# Mutating a minibinder against a bacterial VOC family protein

The target was a VOC family protein from bacteria.

Target sequence: MTFKKLDHIAIVVANTDEALKLYRDVLGLPVRFSQVLEDQNVRLTHLDMGNADLQLVEPLVDDHPLQKALAERGEHLHHFCFYVDSVEEMIATTLPSMGVPSRDAQPRSGPNGRQTAFIDPANTHNVLIEITSDTES

Starting binder: QRSAFERFVERNMSPEDREAAREVFGEVLDDEDLDRVVEAYESSETAERYAAAGRKMTLGDAAYDLSAYMTARQRRRLDRALRRYRRRQ

Folding the sequences together gives this model.
């Protein structure tokens, strides 16, 4: 299968500590990991939902693009992400052949050494869909 | 004499995560720094919420919550130690 499973659903948050008061302390979802992606100026925190993760995305700098979204919309659902075998092959071949090309020309770095990309939302009804894979063995 | 860290692990962590916590945090902090970090955490509002809820912490929870009392260098070492630990699992 090209799209193997749901990897995560992402929420933009203003502050991870405050968000954890709801998602972890009230809703009971434990932290799987939390990492700063310095190149992207975000903190990513994955909470374990059993069959997929809830990803909290916190922008870490004042001029981050997500700060405008937070100011206008508050905290909100941002994207969901499929796990795939190869982000690189999806960008180069599979997504274009399906008529839903990637927004990214090449893979971006994700947490824990993963590769990621976004499908161009112009072709997915303005829904942000991410794909992710482990790096090649 | 049990350290503040060992008491924290026994009291607060899920049994299945205790050994992982000893390994990961022991790699990152010496005993004195580890006890200091734990003692600072135990005075926090977060610790009060865990105690009130009666919830046990996973390794991920402990890594997140204790890191608030670590230096930037210690946090980077913790991130590397956690990545090594997860790869072995």

All structures and binding outcomes here were predicted from models of the complex, not measured.

## Y50Q

For Y50Q, the predicted call was better. The tyrosine, in binder helix 4, had leaned against target R24 and hydrogen-bonded to it. Glutamine only grazed target R24 and D25, while binder R86 gained contact with target F33. Apparently the tyrosine's hydrogen bond was dispensable. This mutant became the current lead.

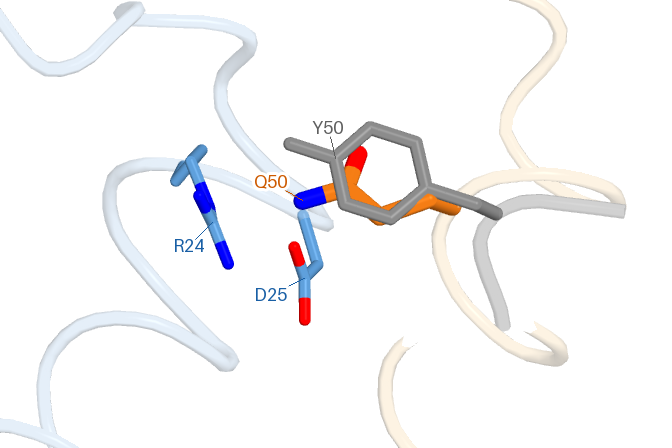
Y50Q beside target R24 and D25, with the old side chain gray, the new one orange and target residues blue. Throughout, dashed lines are the polar contacts of just the one model drawn; the text counts only contacts that most of the models share.

## D61H+D79E+R83L+R86L

This mutant's affinity probably sank far below the current lead's. In binder helix 5, D61 had formed a salt bridge with target R24, touched P30 and hydrogen-bonded to the V31 backbone. Histidine kept only contact with R24, including a hydrogen bond. In helix 6, E79 paired with target R43 and both leucines met target F33, but the bond from position 86 to target N112 vanished. Binder R49 also lost its bridge to target D25. The new contacts apparently could not compensate.

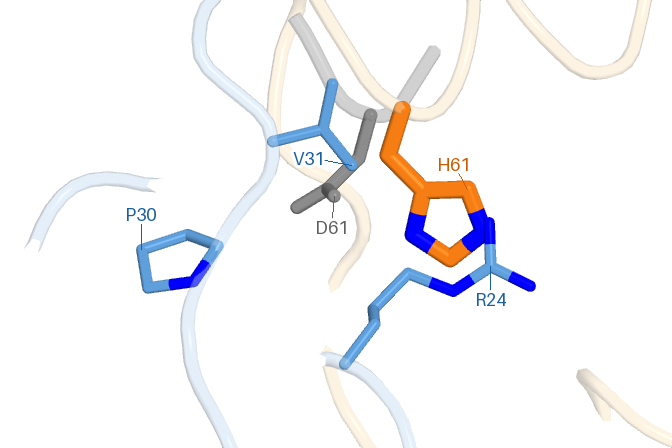
D61H with target R24, P30 and V31.

## Q50M+A68R+L82G

The predicted affinity conferred by Q50M+A68R+L82G roughly equaled the current lead's. Methionine settled against target R24, and R68, in helix 5, formed a salt bridge with target D17. Position 82 stayed off the target. Binder R55 gained target P30 but lost G28 and its bond to the R24 backbone, so gains and losses may have canceled.

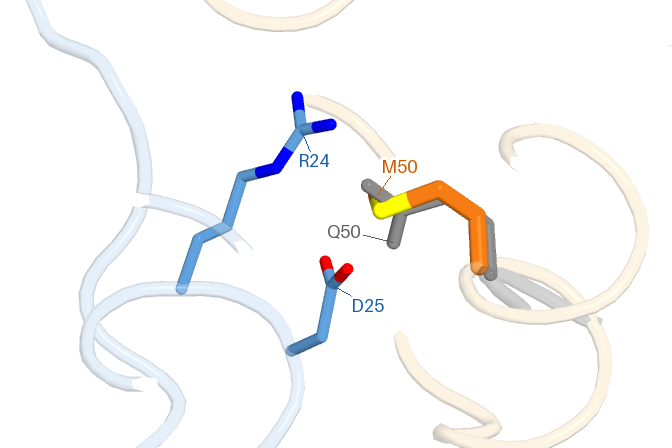
Q50M with target R24 and D25.

## R49K+T58V+D79G+R83K

Here the predicted call was far worse, and the binder could not be placed reliably. R49, in helix 4, had bridged to target D25, and loop residue T58 had touched target P30 and hydrogen-bonded to the V31 backbone. Lysine has a shorter reach and valine lacks a hydroxyl, so either could have mattered. Positions 79 and 83 had been marginal.

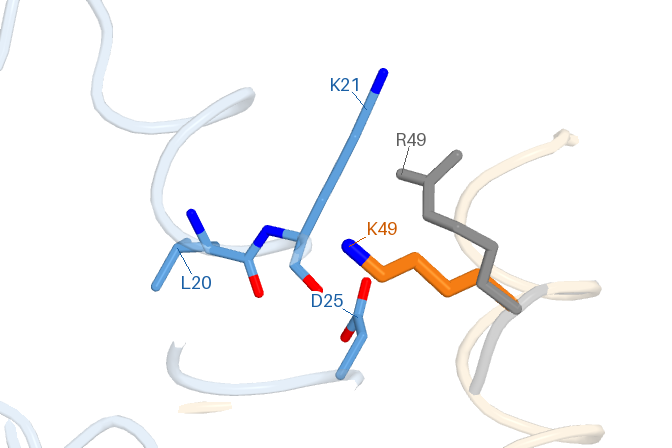
R49K overlaid on the earlier pose, with target L20, K21 and D25.

## D61I

The D61I mutant's affinity probably fell far below the current lead's, and its placement was uncertain. Isoleucine can neither pair with target R24 nor accept a side-chain hydrogen bond from the V31 backbone. This lone mutation suggested that the aspartate anchored the interface.

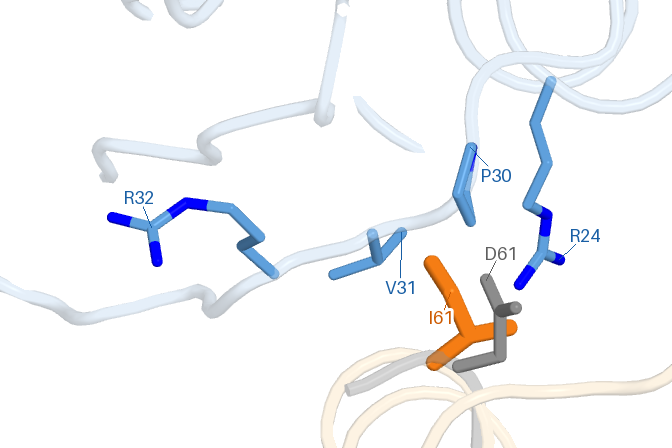
D61I overlaid on the earlier pose, with target R24, P30, V31 and R32.

## N12H+S14P+Q50M+A53S

The affinity conferred by these mutations was predicted to stay close to the current lead's. Positions 12 and 14, in helix 1 and the following loop, remained off the target. In helix 4, M50 and S53 merely brushed target D25, and M50 also R24, as their predecessors had. Binder R55 lost its bond to the target R24 backbone without evident cost.

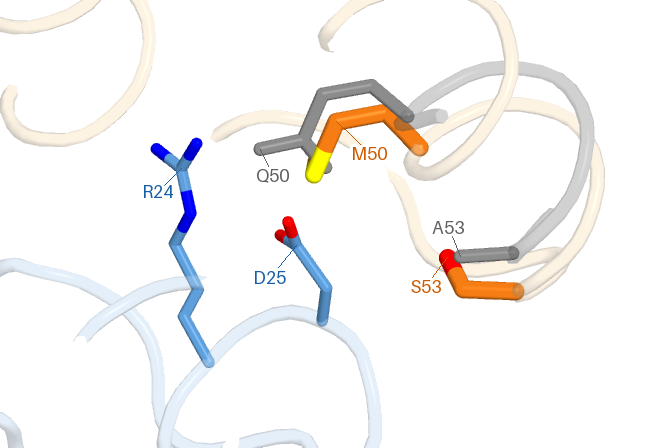
Q50M and A53S with target R24 and D25.

## R49H

For R49H, the predicted call was worse. Arginine had lain along target K21, despite their like charges, and reached D25. The mutant adopted a different pose, with histidine against target R103, F118 and L128. Losing the long, charged side chain may have loosened the original arrangement.

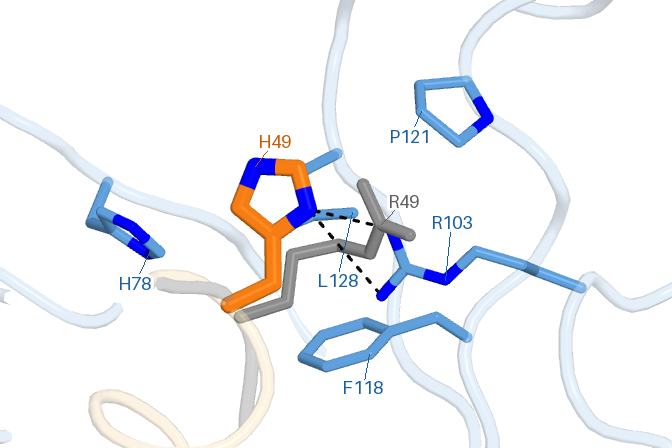
R49H near target R103, F118 and L128, with the old binder overlaid on the new pose.

## T58F+G60F+D61V

This mutant's affinity probably dropped far below the current lead's, with no dependable binding arrangement. T58 and D61 had both hydrogen-bonded to the target V31 backbone, and G60, in helix 5, had skimmed V31 and R32. The replacements removed both polar side chains and added bulk. Given D61I, losing the aspartate might have been enough.

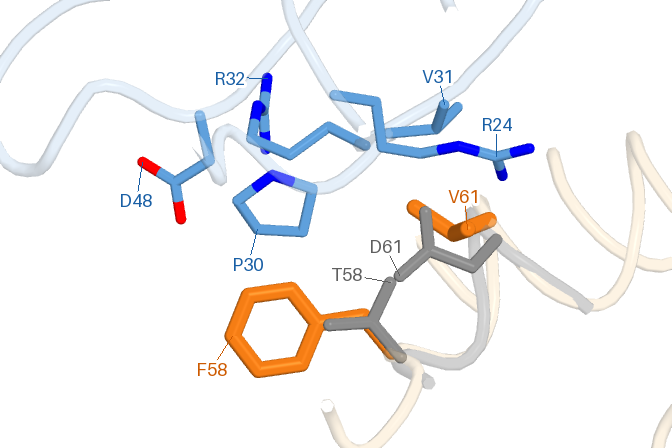
T58F and D61V overlaid on the earlier pose, with target R24, P30, V31, R32 and D48.

## Q50Y+G60D+D65N

The predicted affinity conferred by Q50Y+G60D+D65N trailed the current lead's by a wide margin, and the pose was unresolved. The starting binder had accommodated Y50, which pointed suspicion at helix 5. D65N neutralized a second salt-bridge partner of target R24, while G60D introduced charge and bulk near target V31 and R32. Their effects could not be separated.

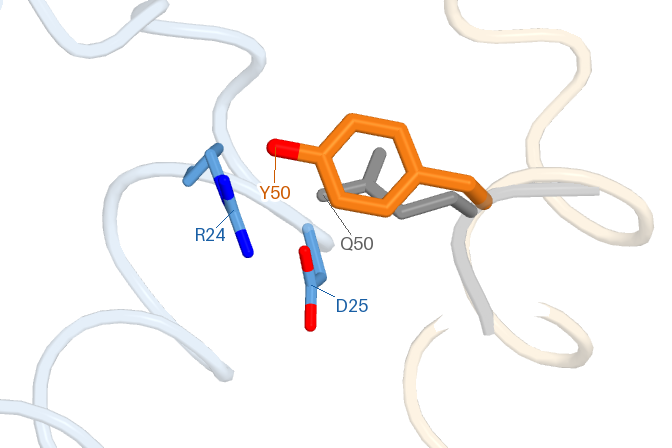
Q50Y overlaid on the earlier pose, with target R24 and D25.

## A72K

For A72K, the predicted call was essentially no difference. Neither alanine nor lysine at this helix 6 position engaged the target, so the added charge presumably had no partner there.

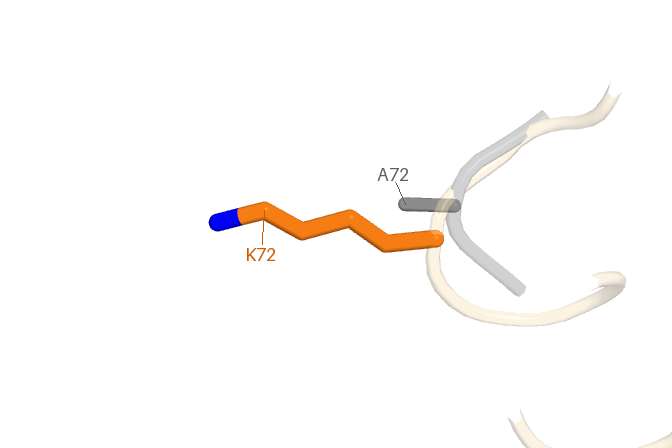
A72K, with no target residue close enough to draw.

## T58I+Y64R+R86Q

This mutant's affinity probably lay far below the current lead's, and no trustworthy pose emerged. Y64, in helix 5, had covered target T16, D17, L20 and S34 and hydrogen-bonded to D17. Arginine seemed a poor substitute for that ring. However, the mutations also replaced T58 and R86, which had bonded to target V31 and N112, so the cause stayed open.

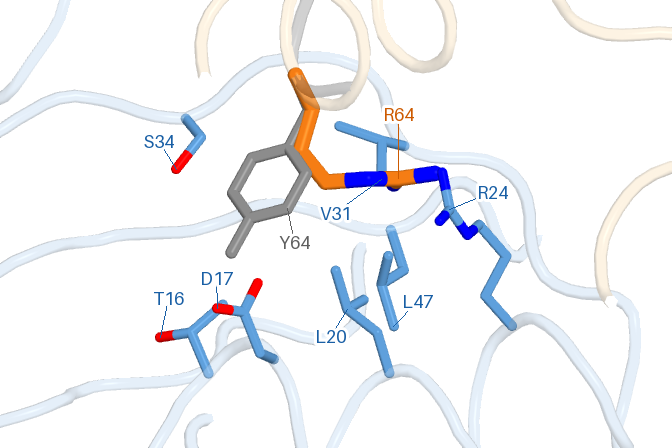
Y64R overlaid on the earlier pose, with target residues including T16, D17, L20 and S34.

## E27A

The affinity conferred by E27A was expected to roughly match the current lead's. This helix 2 position made no lasting contact with the target before or after, and its charge appeared unimportant.

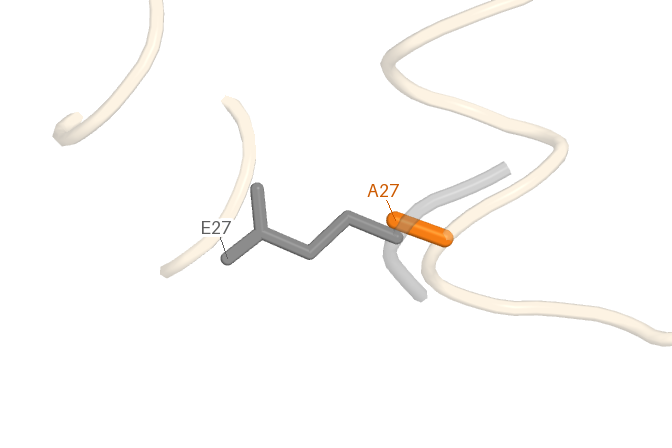
E27A, with no target residue near enough to show.

## R2G+Q50M+A53T

For R2G+Q50M+A53T, the predicted call was better. In helix 4, light touches became firmer contacts: M50 against target R24, and T53 against target D25. Binder R55 again traded target G28 and the R24 backbone for P30. Position 2, near the N terminus, stayed off the target. Since Q50M had appeared in neutral mutants, threonine was a plausible contributor, though it was never isolated. This became the current lead.

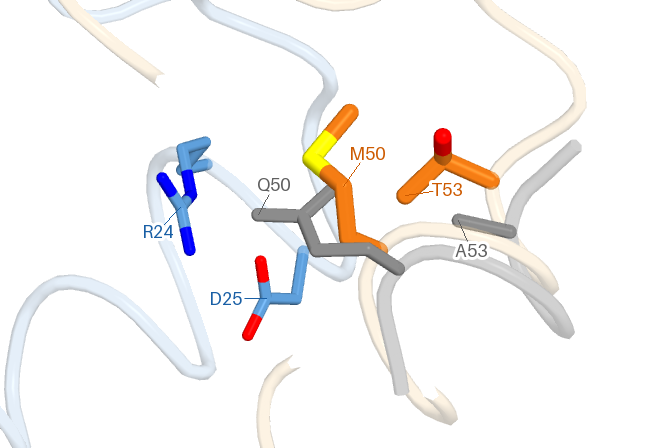
Q50M and A53T with target R24 and D25.

## T53F+D61E+Y64H+R86S

This mutant's affinity probably sank far beneath the current lead's, and its position on the target was unclear. Phenylalanine added bulk beside target D25, histidine shrank the ring over target L20, and serine shortened the reach toward target N112. Glutamate kept the charge at 61, but its extra length may have misplaced it between target R24 and V31. None could be blamed individually.

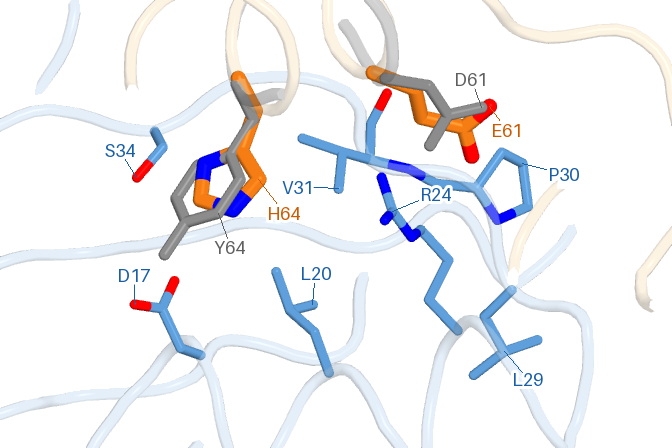
D61E and Y64H overlaid on the earlier pose, with target residues including D17, L20, R24 and V31.

## D61L

The predicted affinity conferred by D61L fell far short of the current lead's, without a credible pose. Leucine resembles aspartate in branching but offers nothing polar to target R24 or the V31 backbone. As with isoleucine, a hydrophobic side chain seemed unable to stand in for the carboxylate.

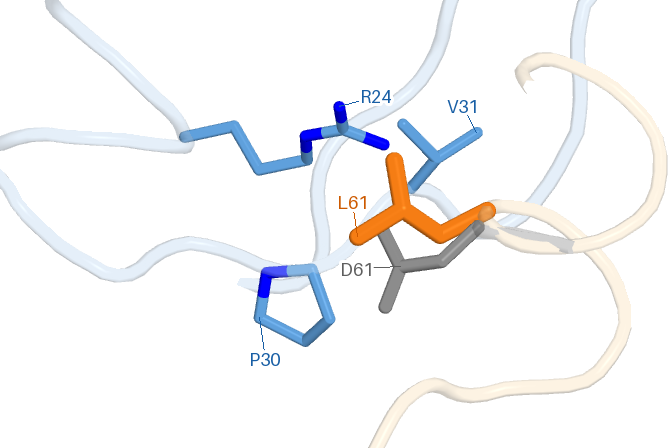
D61L overlaid on the earlier pose, with target R24, P30 and V31.

## R49M

For R49M, the predicted call was far worse, and the model found no convincing placement. Methionine is long enough to lie along target K21, and avoids repelling it, but cannot form a salt bridge with target D25. Together with R49H, this suggested that the bridge outweighed the repulsion.

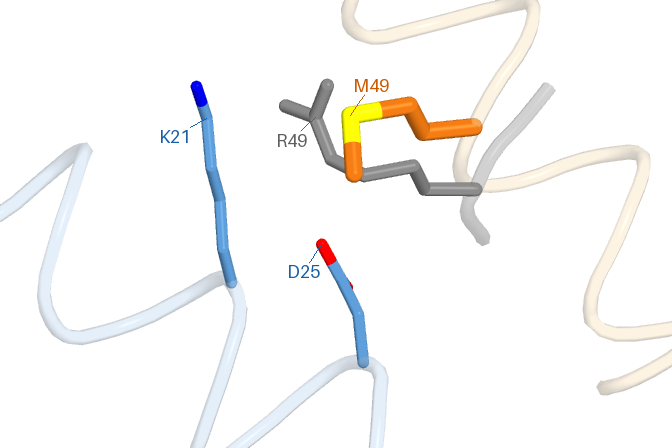
R49M with target K21 and D25.

## V9L+T53S+R83E

This mutant's affinity probably slipped below the current lead's. Serine, lacking threonine's methyl group, lost contact with target D25, and binder R55 shifted from target P30 to G28. R83 had grazed target Q35, V36 and N112, whereas glutamate grazed only N112. Position 9, in helix 1, stayed off the target. The result fitted a role for T53, although the charge reversal could also have hurt.

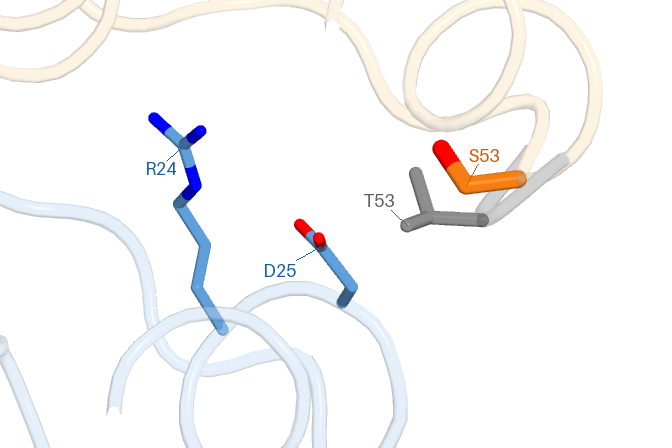
T53S with target R24 and D25.

## V9A+K56P+R83A+Y85W

The predicted affinity conferred by V9A+K56P+R83A+Y85W exceeded the current lead's. None of the new side chains held a contact with the target, and R83A gave up its faint ones, so contacts did not explain the gain. Proline might have stiffened the loop carrying binder R55 and T58, but that was conjecture. All four mutations were kept.

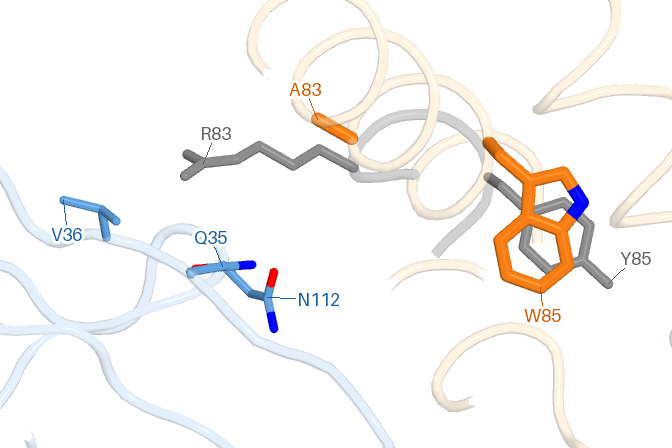
R83A and Y85W with target Q35, V36 and N112.

## What the predictions favored

That last mutant was the best overall, and was predicted to bind far better than the starting design, with a confidently modeled interface. Relative to the start, it carried R2G+V9A+Y50M+A53T+K56P+R83A+Y85W.

Final binder: QGSAFERFAERNMSPEDREAAREVFGEVLDDEDLDRVVEAYESSETAERMAATGRPMTLGDAAYDLSAYMTARQRRRLDRALARWRRRQ

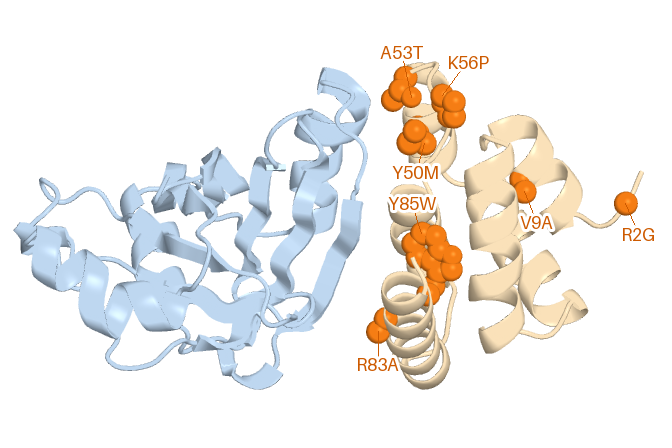
The final complex, with the target pale blue, the binder pale orange and side chains differing from the start as orange spheres.

The predictions favored a binder built around target R24 and D25. Single mutations gave the firmest evidence: position 61 wanted aspartate, linking target R24 to the V31 backbone, and position 49 wanted arginine, reaching target D25.

The other preferences rested on contacts and combined mutations. They included a second acid, D65, at target R24; the small polar T58 at target P30 and V31; the aromatic Y64 over target L20, bonded to D17; and the long R86 reaching target N112. Binder R55, never mutated, lay by target G28 and P30. Methionine at 50 and threonine at 53 fitted against target R24 and D25, while positions 27 and 72, away from the interface, tolerated changes in charge.

Above all, the predictions argued against hydrophobic replacements for binder D61 and against removing the positive charge of binder R49. More tentatively, they discouraged neutralizing D65 or crowding positions 58 and 60.